Student: This site mixes acidic side chains with exposed aromatic rings and a polar loop. How can an antibody satisfy all of them?

Tutor: Charges need partners, rings need cover, and buried polar groups need hydrogen bonds to replace water. Our target is the DUF3447 domain-containing protein from Trichomonas vaginalis. The structures and outcomes here are computed predictions, not laboratory measurements.

Student: The target sequence is: MSECLKIQEPDYDCMEYAIISHNIDFVTFLMNVYNIEIDLFYCGWFNNLESFLVYFDQTNDINKCFVDSAMFDTPSLLEYFLSHGANINEKDNNGRTALHIAVKIII

The starting antibody Fv is: VH: EVKLLESGPGLVQPSQTLSLTCTVSGFSLSNKEVSWVRQPPGKGLEWIAAIYLDGSTSYNSALKSRLSINRDTSKSQVFLKMNSLQTEDTAIYFCTRNRGDFGIDYWGPGTMVTVSS VL: DIQMTQSPPSLSASLGDKVTITCQASQDVSGYLAWYQQKPGKAPRQLIRYGNKLYLGTPSRFSGSGSGRDFSFSISNVASEDIASYYCLQFGDGSTFGAGTKLEIK

Predicted complex (target, then binder):
């Protein structure tokens, strides 16, 4: 059953499920209709680049997107954010920089 | 339905080791960080420790030498161990869930731990 | 560890007032700061996430602002149900709560 819509207004766990399932239509529905923000941490953890890019398009938050993009193992994406003014020393919620995260994933 | 439930001894003596268990339901430990927060009676909140999605840990530096946090994801359990208890370790101990970049979003009801001879 | 300096330790307000609580981090925590409300005998609940964003279901009379090291939390139009203790939490590197602010109504 779709717990997210059956009983009450959707919550942040509903958005997480949408990101995990790579259901971009449901992600954008939750964002646009219920104003539930996409959680970039789960985009990286579950390799959902599409939802990540929707967040970036909506917010233009260069620094947060820079550090949170490191999990995608996509050097061109990191270079894109750096060339657009990202702070290379920006840290995630574990105190890690994008380079720290990127090196760990490669290994 | 998200739930976190703490369990532990209630009363312990100074110098003993505290062992607390948090049993979670409604989410997977592989998808959420869990942390421990304590509150001495009539005082503020104090963050103690966290265990992250990749199994790495973080500790309050003042308590780190006495702390160990572990988990068993298959049993949906998180464990906190604190050595060398003192009377100032008397507090309500909360198990908490963190959500990505949001911080703590769910709290257990807490369990009272009294350290007294 | 990152230290959090929260002020004031207590507030007395009249119904309908606007009150403001501040937290200062000893180091840059970016936007990784949240605000919590705790009523007596209850576990805290989240009101503000990522410095200035309302947690889902938080009334709009609550607000947060700031980034980096200096953060503010405000309640406009204070109501009797707002009697509680309020805490900031940095979670940019480990986690640290502010010392708390007790709000009471005169």
């Amino acid at each position: 059953m779709s717990e997210c819509l059956k009983i009450q207004e959707p919550d942040y766990d509903c958005m997480e499920y949408a990101i995990i399932s790579h259901n971009i239509d449901f992600v954008t529905f939750l964002m646009n209709v219920y104003n539930i923000e996409i959680d970039l941490f789960y985009c990286g953890w579950f390799n959902n680049l599409e939802s990540f890019l929707v967040y970036f398009d909506q917010t233009n938050d260069i620094n947060k997107c820079f550090v949170d993009s490191a999990m995608f193992d996509t050097p061109s994406l990191l270079e894109y954010f750096l060339s657009h003014g990202a702070n290379i020393n920006e840290k995630d919620n574990n105190g890690r920089t994008a380079l720290h995260i990127a090196v760990k994933i490669i290994i | 339905e998200v739930k976190l439930l703490e369990s532990g001894p209630g009363l312990v003596q100074p110098s003993q080791t505290l062992s607390l268990t948090c049993t979670v339901s409604g989410f997977s430990l592989s998808n959420k960080e869990v942390s421990w927060v304590r509150q001495p009676p009539g005082k503020g909140l104090e963050w103690i420790a966290a265990i992250y999605l990749d199994g790495s840990t973080s500790y309050n530096s003042a308590l780190k030498s006495r702390l160990s946090i572990n988990r068993d994801t298959s049993k949906s359990q998180v464990f906190l161990k604190m050595n060398s208890l003192q009377t100032e370790d008397t507090a309500i101990y909360f198990c908490t869930r963190n959500r990505g970049d949001f911080g703590i979003d769910y709290w257990g009801p807490g369990t009272m731990v009294t350290v007294s001879s | 560890d990152i230290q959090m300096t929260q002020s004031p330790p207590s507030l007395s307000a009249s119904l309908g007032d606007k009150v403001t609580i501040t937290c200062q981090a000893s180091q840059d925590v970016s936007g990784y700061l949240a605000w919590y409300q705790q009523k007596p005998g209850k576990a805290p609940r989240q009101l503000i996430r990522y410095g200035n964003k309302l947690y889902l279901g938080t009334p709009s009379r609550f607000s947060g602002s700031g980034s980096g090291r200096d953060f503010s939390f405000s309640i406009s139009n204070v109501a009797s149900e707002d009697i509680a203790s309020y805490y900031c939490l940095q979670f940019g590197d480990g986690s640290t709560f502010g010392a708390g602010t007790k709000l009471e109504i005169k």

I number each chain sequentially, marking heavy-chain residues HC and light-chain residues LC; unmarked residues are the target's. Do HC D101P and LC G92L strengthen binding?

Tutor: No, predicted binding gets weaker. HC D101, in CDR-H3, forms a salt bridge with K64 and a hydrogen bond to N93, despite lying near acidic D39 and D68. Proline makes neither, which may outweigh the leucine's added packing on G95. We keep the starting design.

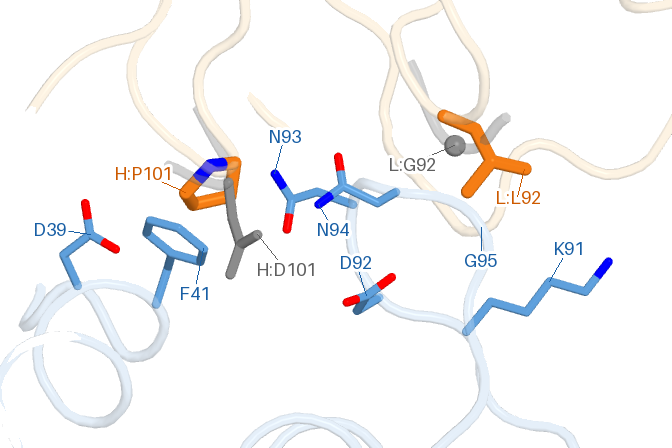
HC D101P and LC G92L near target D39, F41, N93 and G95, with old side chains gray, new ones orange and target residues blue. In every panel, a dashed line is a polar contact in that particular model; the text goes by what most predictions agree on, which may be fewer bonds.

Student: What would you expect from HC G100F with HC F102H?

Tutor: Expect stronger binding. In CDR-H3, the glycine's backbone hydrogen bonds to Y42 and N93 give way to a ring packed against F41, N93 and N94. The histidine keeps Y12 but leaves D39, which now pairs with HC R99. Better coverage and charge pairing may both contribute. Both substitutions carry forward.

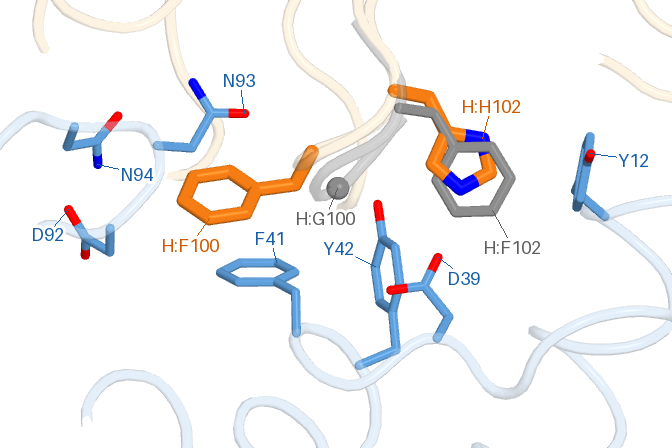
HC G100F and HC F102H with target Y12, D39, F41, N93 and N94.

Student: Would HC L53P with LC Y55H be a gain or a loss?

Tutor: A predicted loss against the best design so far. The CDR-H2 leucine lies across F41 and W45, whereas proline reaches only W45. The CDR-L2 histidine packs on Y12 as the tyrosine does, so reduced aromatic coverage is the likelier cause. Neither is kept.

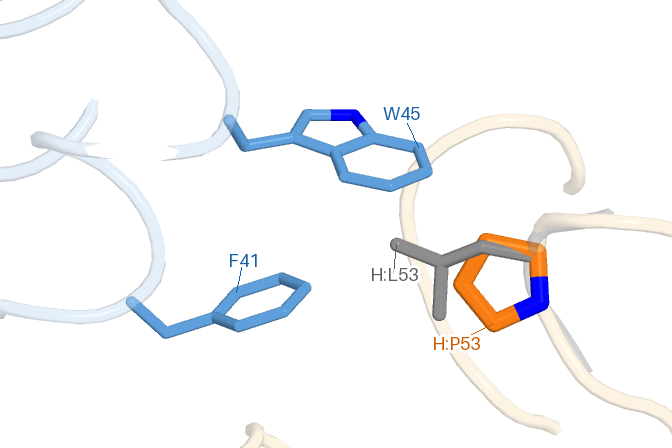
HC L53P with target F41 and W45.

Student: Do LC S30Q and LC D93I do anything to binding?

Tutor: Yes, they are predicted to strengthen it. The CDR-L1 serine now only grazes E90, while the longer glutamine hydrogen-bonds to E90 and the K91 backbone and packs against K91. LC position 93 has no steady contact either way, though removing a negative charge could help near an acidic target. Both join the best design so far.

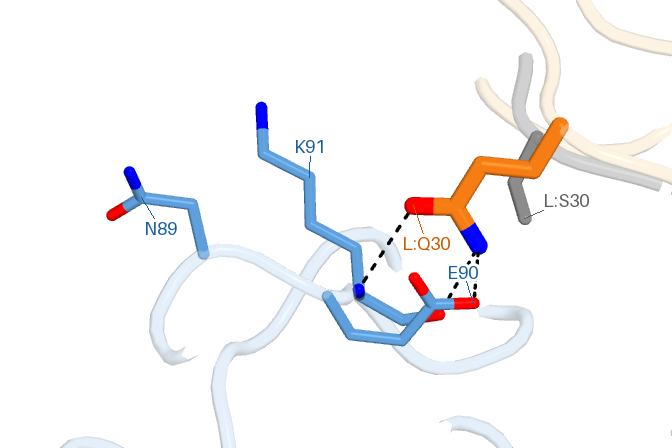
LC S30Q with target N89, E90 and K91.

Student: Say we engineer in HC N31R and LC Y55H. Gain, loss or no real change?

Tutor: Gain, by prediction. In CDR-H1, arginine keeps the backbone hydrogen bond to Y42 and trades a hydrogen bond to W45 for a salt bridge with E16 and packing on I20 and W45. Its long stem and charged tip seem suited to that mixed surface. The histidine again rests on Y12, and its share is unclear. Both are kept.

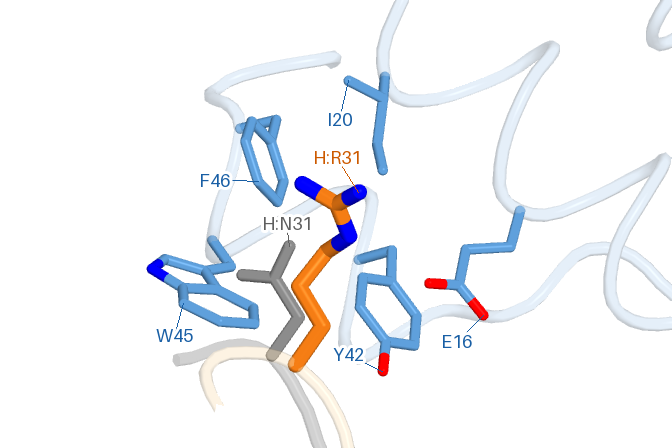
HC N31R with target E16, I20, Y42 and W45.

Student: Are HC R31S and LC Y50Q harmful or helpful?

Tutor: Very harmful in the prediction. Serine retains only the backbone bond to Y42, losing E16, I20 and W45. LC position 50 makes only glancing contact either way, so I suspect the missing arginine. The best design so far stands.

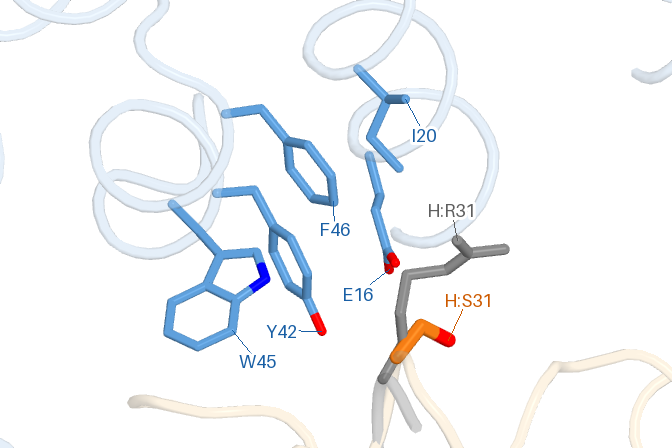
HC R31S with target E16, I20, Y42 and W45.

Student: Do HC L53R and LC Y32F strengthen binding?

Tutor: No, predicted binding gets much weaker. Arginine touches F41 but leaves W45. In CDR-L1, phenylalanine still packs on D92 and N93, but the tyrosine's hydrogen bonds to K64 and the K91 and N93 backbone disappear. HC R31 also loses its E16 salt bridge. Either substitution could be responsible, and both are dropped.

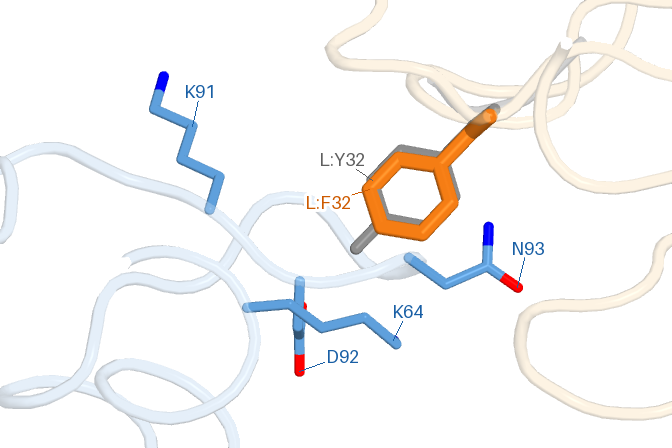
LC Y32F with target K64, K91, D92 and N93.

Student: What would you expect from HC R99I with LC G92P?

Tutor: Expect far weaker binding, so neither stays. HC R99 packs on Y12 and D13 and pairs with D13, E16 and D39, a charge role isoleucine cannot fill. Proline may also constrain CDR-L3. No reliable complex emerges, so the new contacts are unknown.

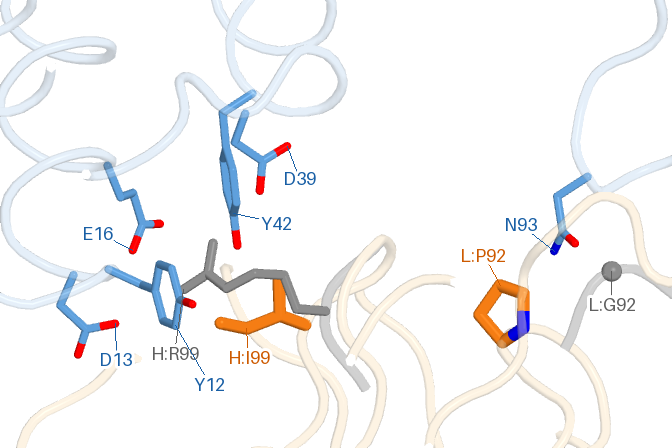
HC R99I and LC G92P with target Y12, D13, E16, D39 and N93.

Student: Would HC R31D with HC R99S be a gain or a loss?

Tutor: A large predicted loss, with no trustworthy binding arrangement. This candidate removes arginines that pair with E16 and puts an acid in place of one, plausibly turning attraction into repulsion. We discard it.

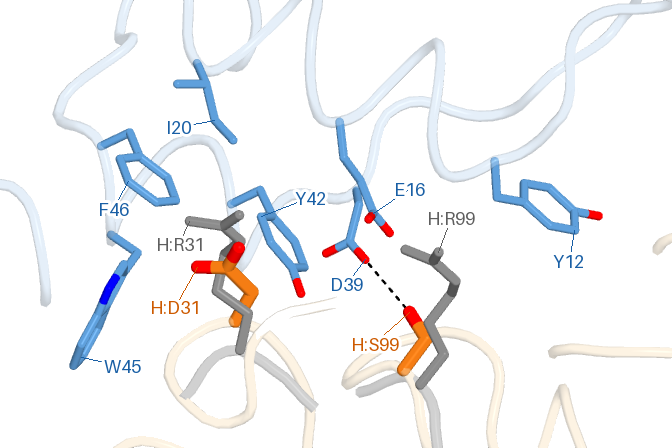
HC R31D and HC R99S with target Y12, E16, D39 and W45.

Student: Do HC K32H and LC Q30D do anything to binding?

Tutor: Yes, they weaken it sharply in the prediction. The CDR-H1 histidine hydrogen-bonds to E16 and Y42 but lacks the lysine's salt bridge with E16. Aspartate gives up the glutamine's bonds and sets a negative charge beside E90. Both changes look electrostatically unfavorable, and neither is kept.

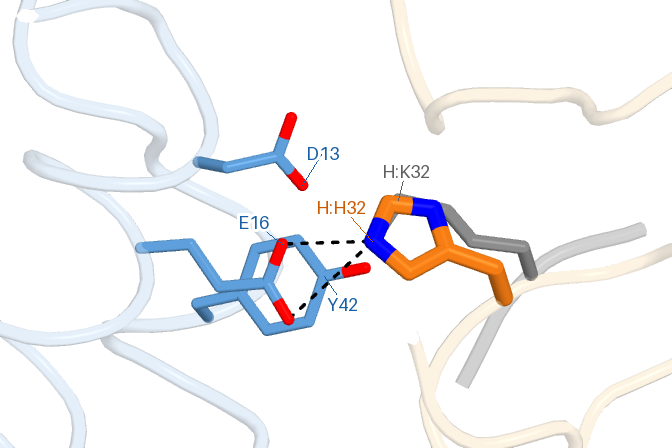
HC K32H with target D13, E16 and Y42.

Student: Say we combine HC K32H and HC D101P. Gain, loss or no real change?

Tutor: A heavy predicted loss, so we set it aside. The antibody's placement is too uncertain to read contacts, but giving up the salt bridges to E16 and K64 together is a reasonable explanation.

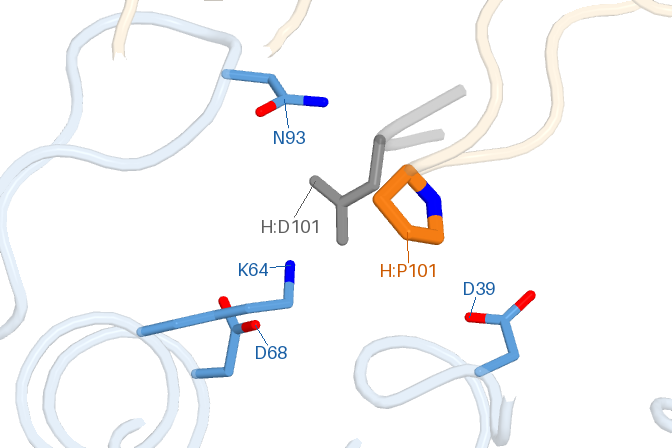
HC D101P with target D39, K64, D68 and N93.

Student: Are HC R99F and HC H102L harmful or helpful?

Tutor: Strongly harmful, by prediction, and no dependable complex forms. Both original residues pack on Y12. Hydrophobic replacements might do that too, but cannot compensate D13, E16 and D39. The best design so far is unchanged.

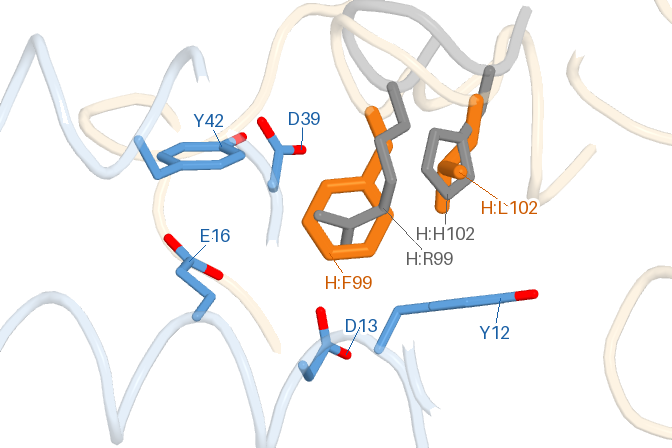
HC R99F and HC H102L with target Y12, D13, E16 and D39.

Student: Do HC R31M and LC L56Y strengthen binding?

Tutor: No, modelled binding falls steeply. Methionine packs on Y42 and F46 instead of I20 and W45, and cannot pair with E16. In CDR-L2, leucine fits against D11, Y12 and I36 with a backbone bond to Y12; tyrosine keeps only Y12 packing. Both may cost something, and neither carries forward.

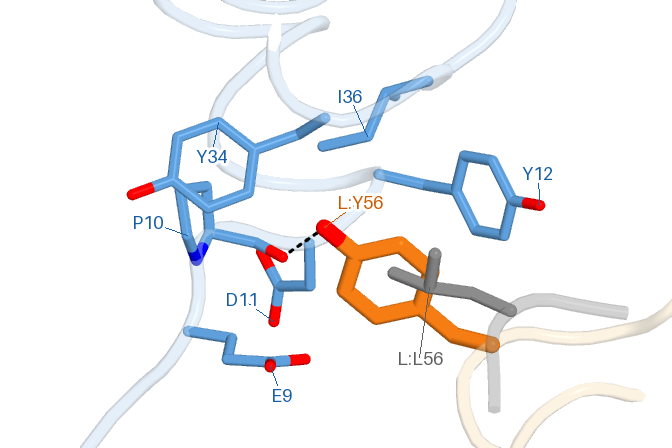
LC L56Y with target D11, Y12 and I36.

Student: What would you expect from LC Q30K with LC H55N?

Tutor: Expect much weaker binding; we keep neither. Lysine might seem suited to E90, but K91 is adjacent, and asparagine removes a ring from Y12. Without a credible predicted complex, those explanations are guesses.

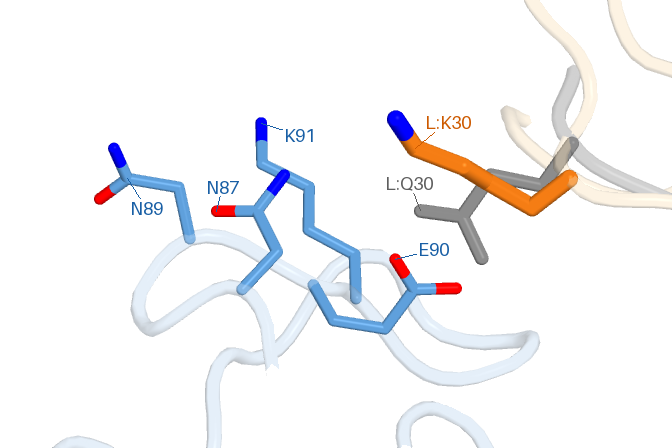
LC Q30K with target N89, E90 and K91.

Student: Would HC S30T with LC G92P be a gain or a loss?

Tutor: A large predicted loss. The CDR-H1 serine only brushes W45, and threonine has no steady contact. Proline adds packing on N93 and N94, so the local contacts explain little. Elsewhere, HC R31 and HC L53 stop packing on W45 and HC F100 leaves N94, suggesting a shifted antibody. Both are dropped.

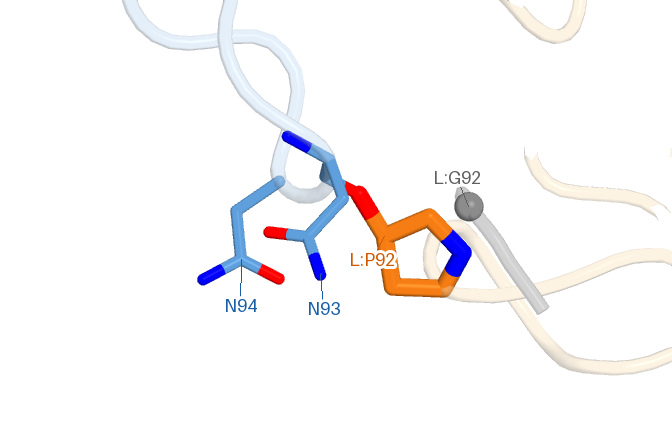
LC G92P with target N93 and N94, the old binder laid onto the new pose.

Student: Do HC H102K and LC Y32W do anything to binding?

Tutor: Yes, they greatly weaken predicted binding and leave the docking uncertain. Lysine removes a ring from Y12, while tryptophan is bulkier than tyrosine and lacks its hydroxyl. Either could disturb the fit, and neither is kept.

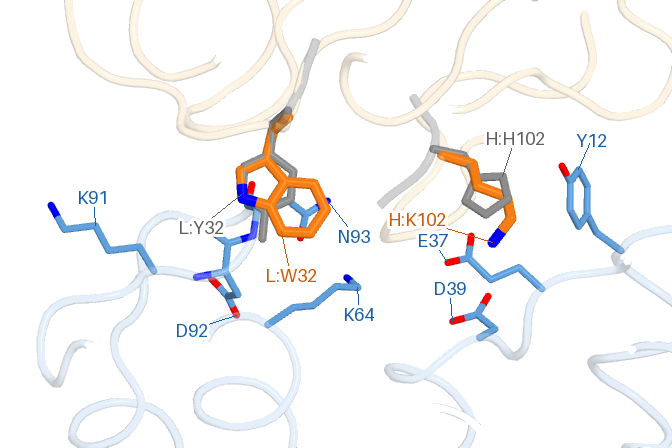
HC H102K and LC Y32W with target Y12, K64, D92 and N93.

Student: Which design is best overall?

Tutor: The one carrying HC N31R, HC G100F, HC F102H, LC S30Q, LC Y55H and LC D93I. It has a confidently modelled interface and is predicted to bind far better than the start.

Its sequence is: VH: EVKLLESGPGLVQPSQTLSLTCTVSGFSLSRKEVSWVRQPPGKGLEWIAAIYLDGSTSYNSALKSRLSINRDTSKSQVFLKMNSLQTEDTAIYFCTRNRFDHGIDYWGPGTMVTVSS VL: DIQMTQSPPSLSASLGDKVTITCQASQDVQGYLAWYQQKPGKAPRQLIRYGNKLHLGTPSRFSGSGSGRDFSFSISNVASEDIASYYCLQFGIGSTFGAGTKLEIK

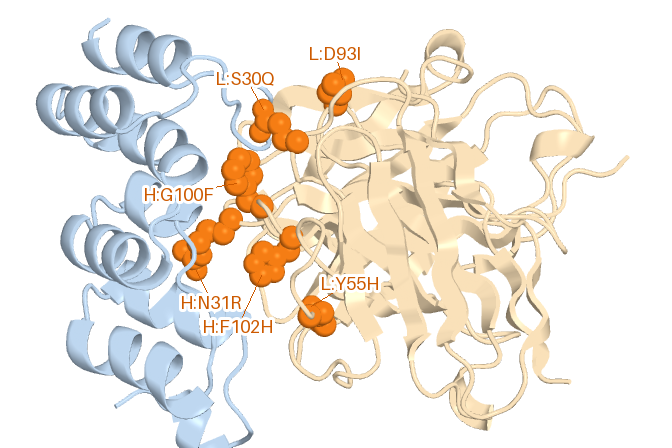
The final complex, with the target pale blue, the binder pale orange and side chains that differ from the start as orange spheres.

Student: What does this target want from a binder?

Tutor: Substitutions come in pairs here, so individual roles are inferred. The predictions favor positive side chains facing its acids: HC R31, HC K32, HC R97 and HC R99 around D13, E16 and D39, and LC R49 and LC K53 at E37. They favor hydrophobic cover from HC L53 and HC F100 around F41 and W45, with LC L56 and rings at HC 102 and LC 55 against Y12. The E90 to N93 loop suits neutral hydrogen-bonding residues, LC Q30 and LC Y32, while K64 pairs with HC D101.

They argue against removing those positive charges, placing acids beside E16 or E90, losing the LC Y32 hydroxyl, or putting proline at HC 53, HC 101 or LC 92.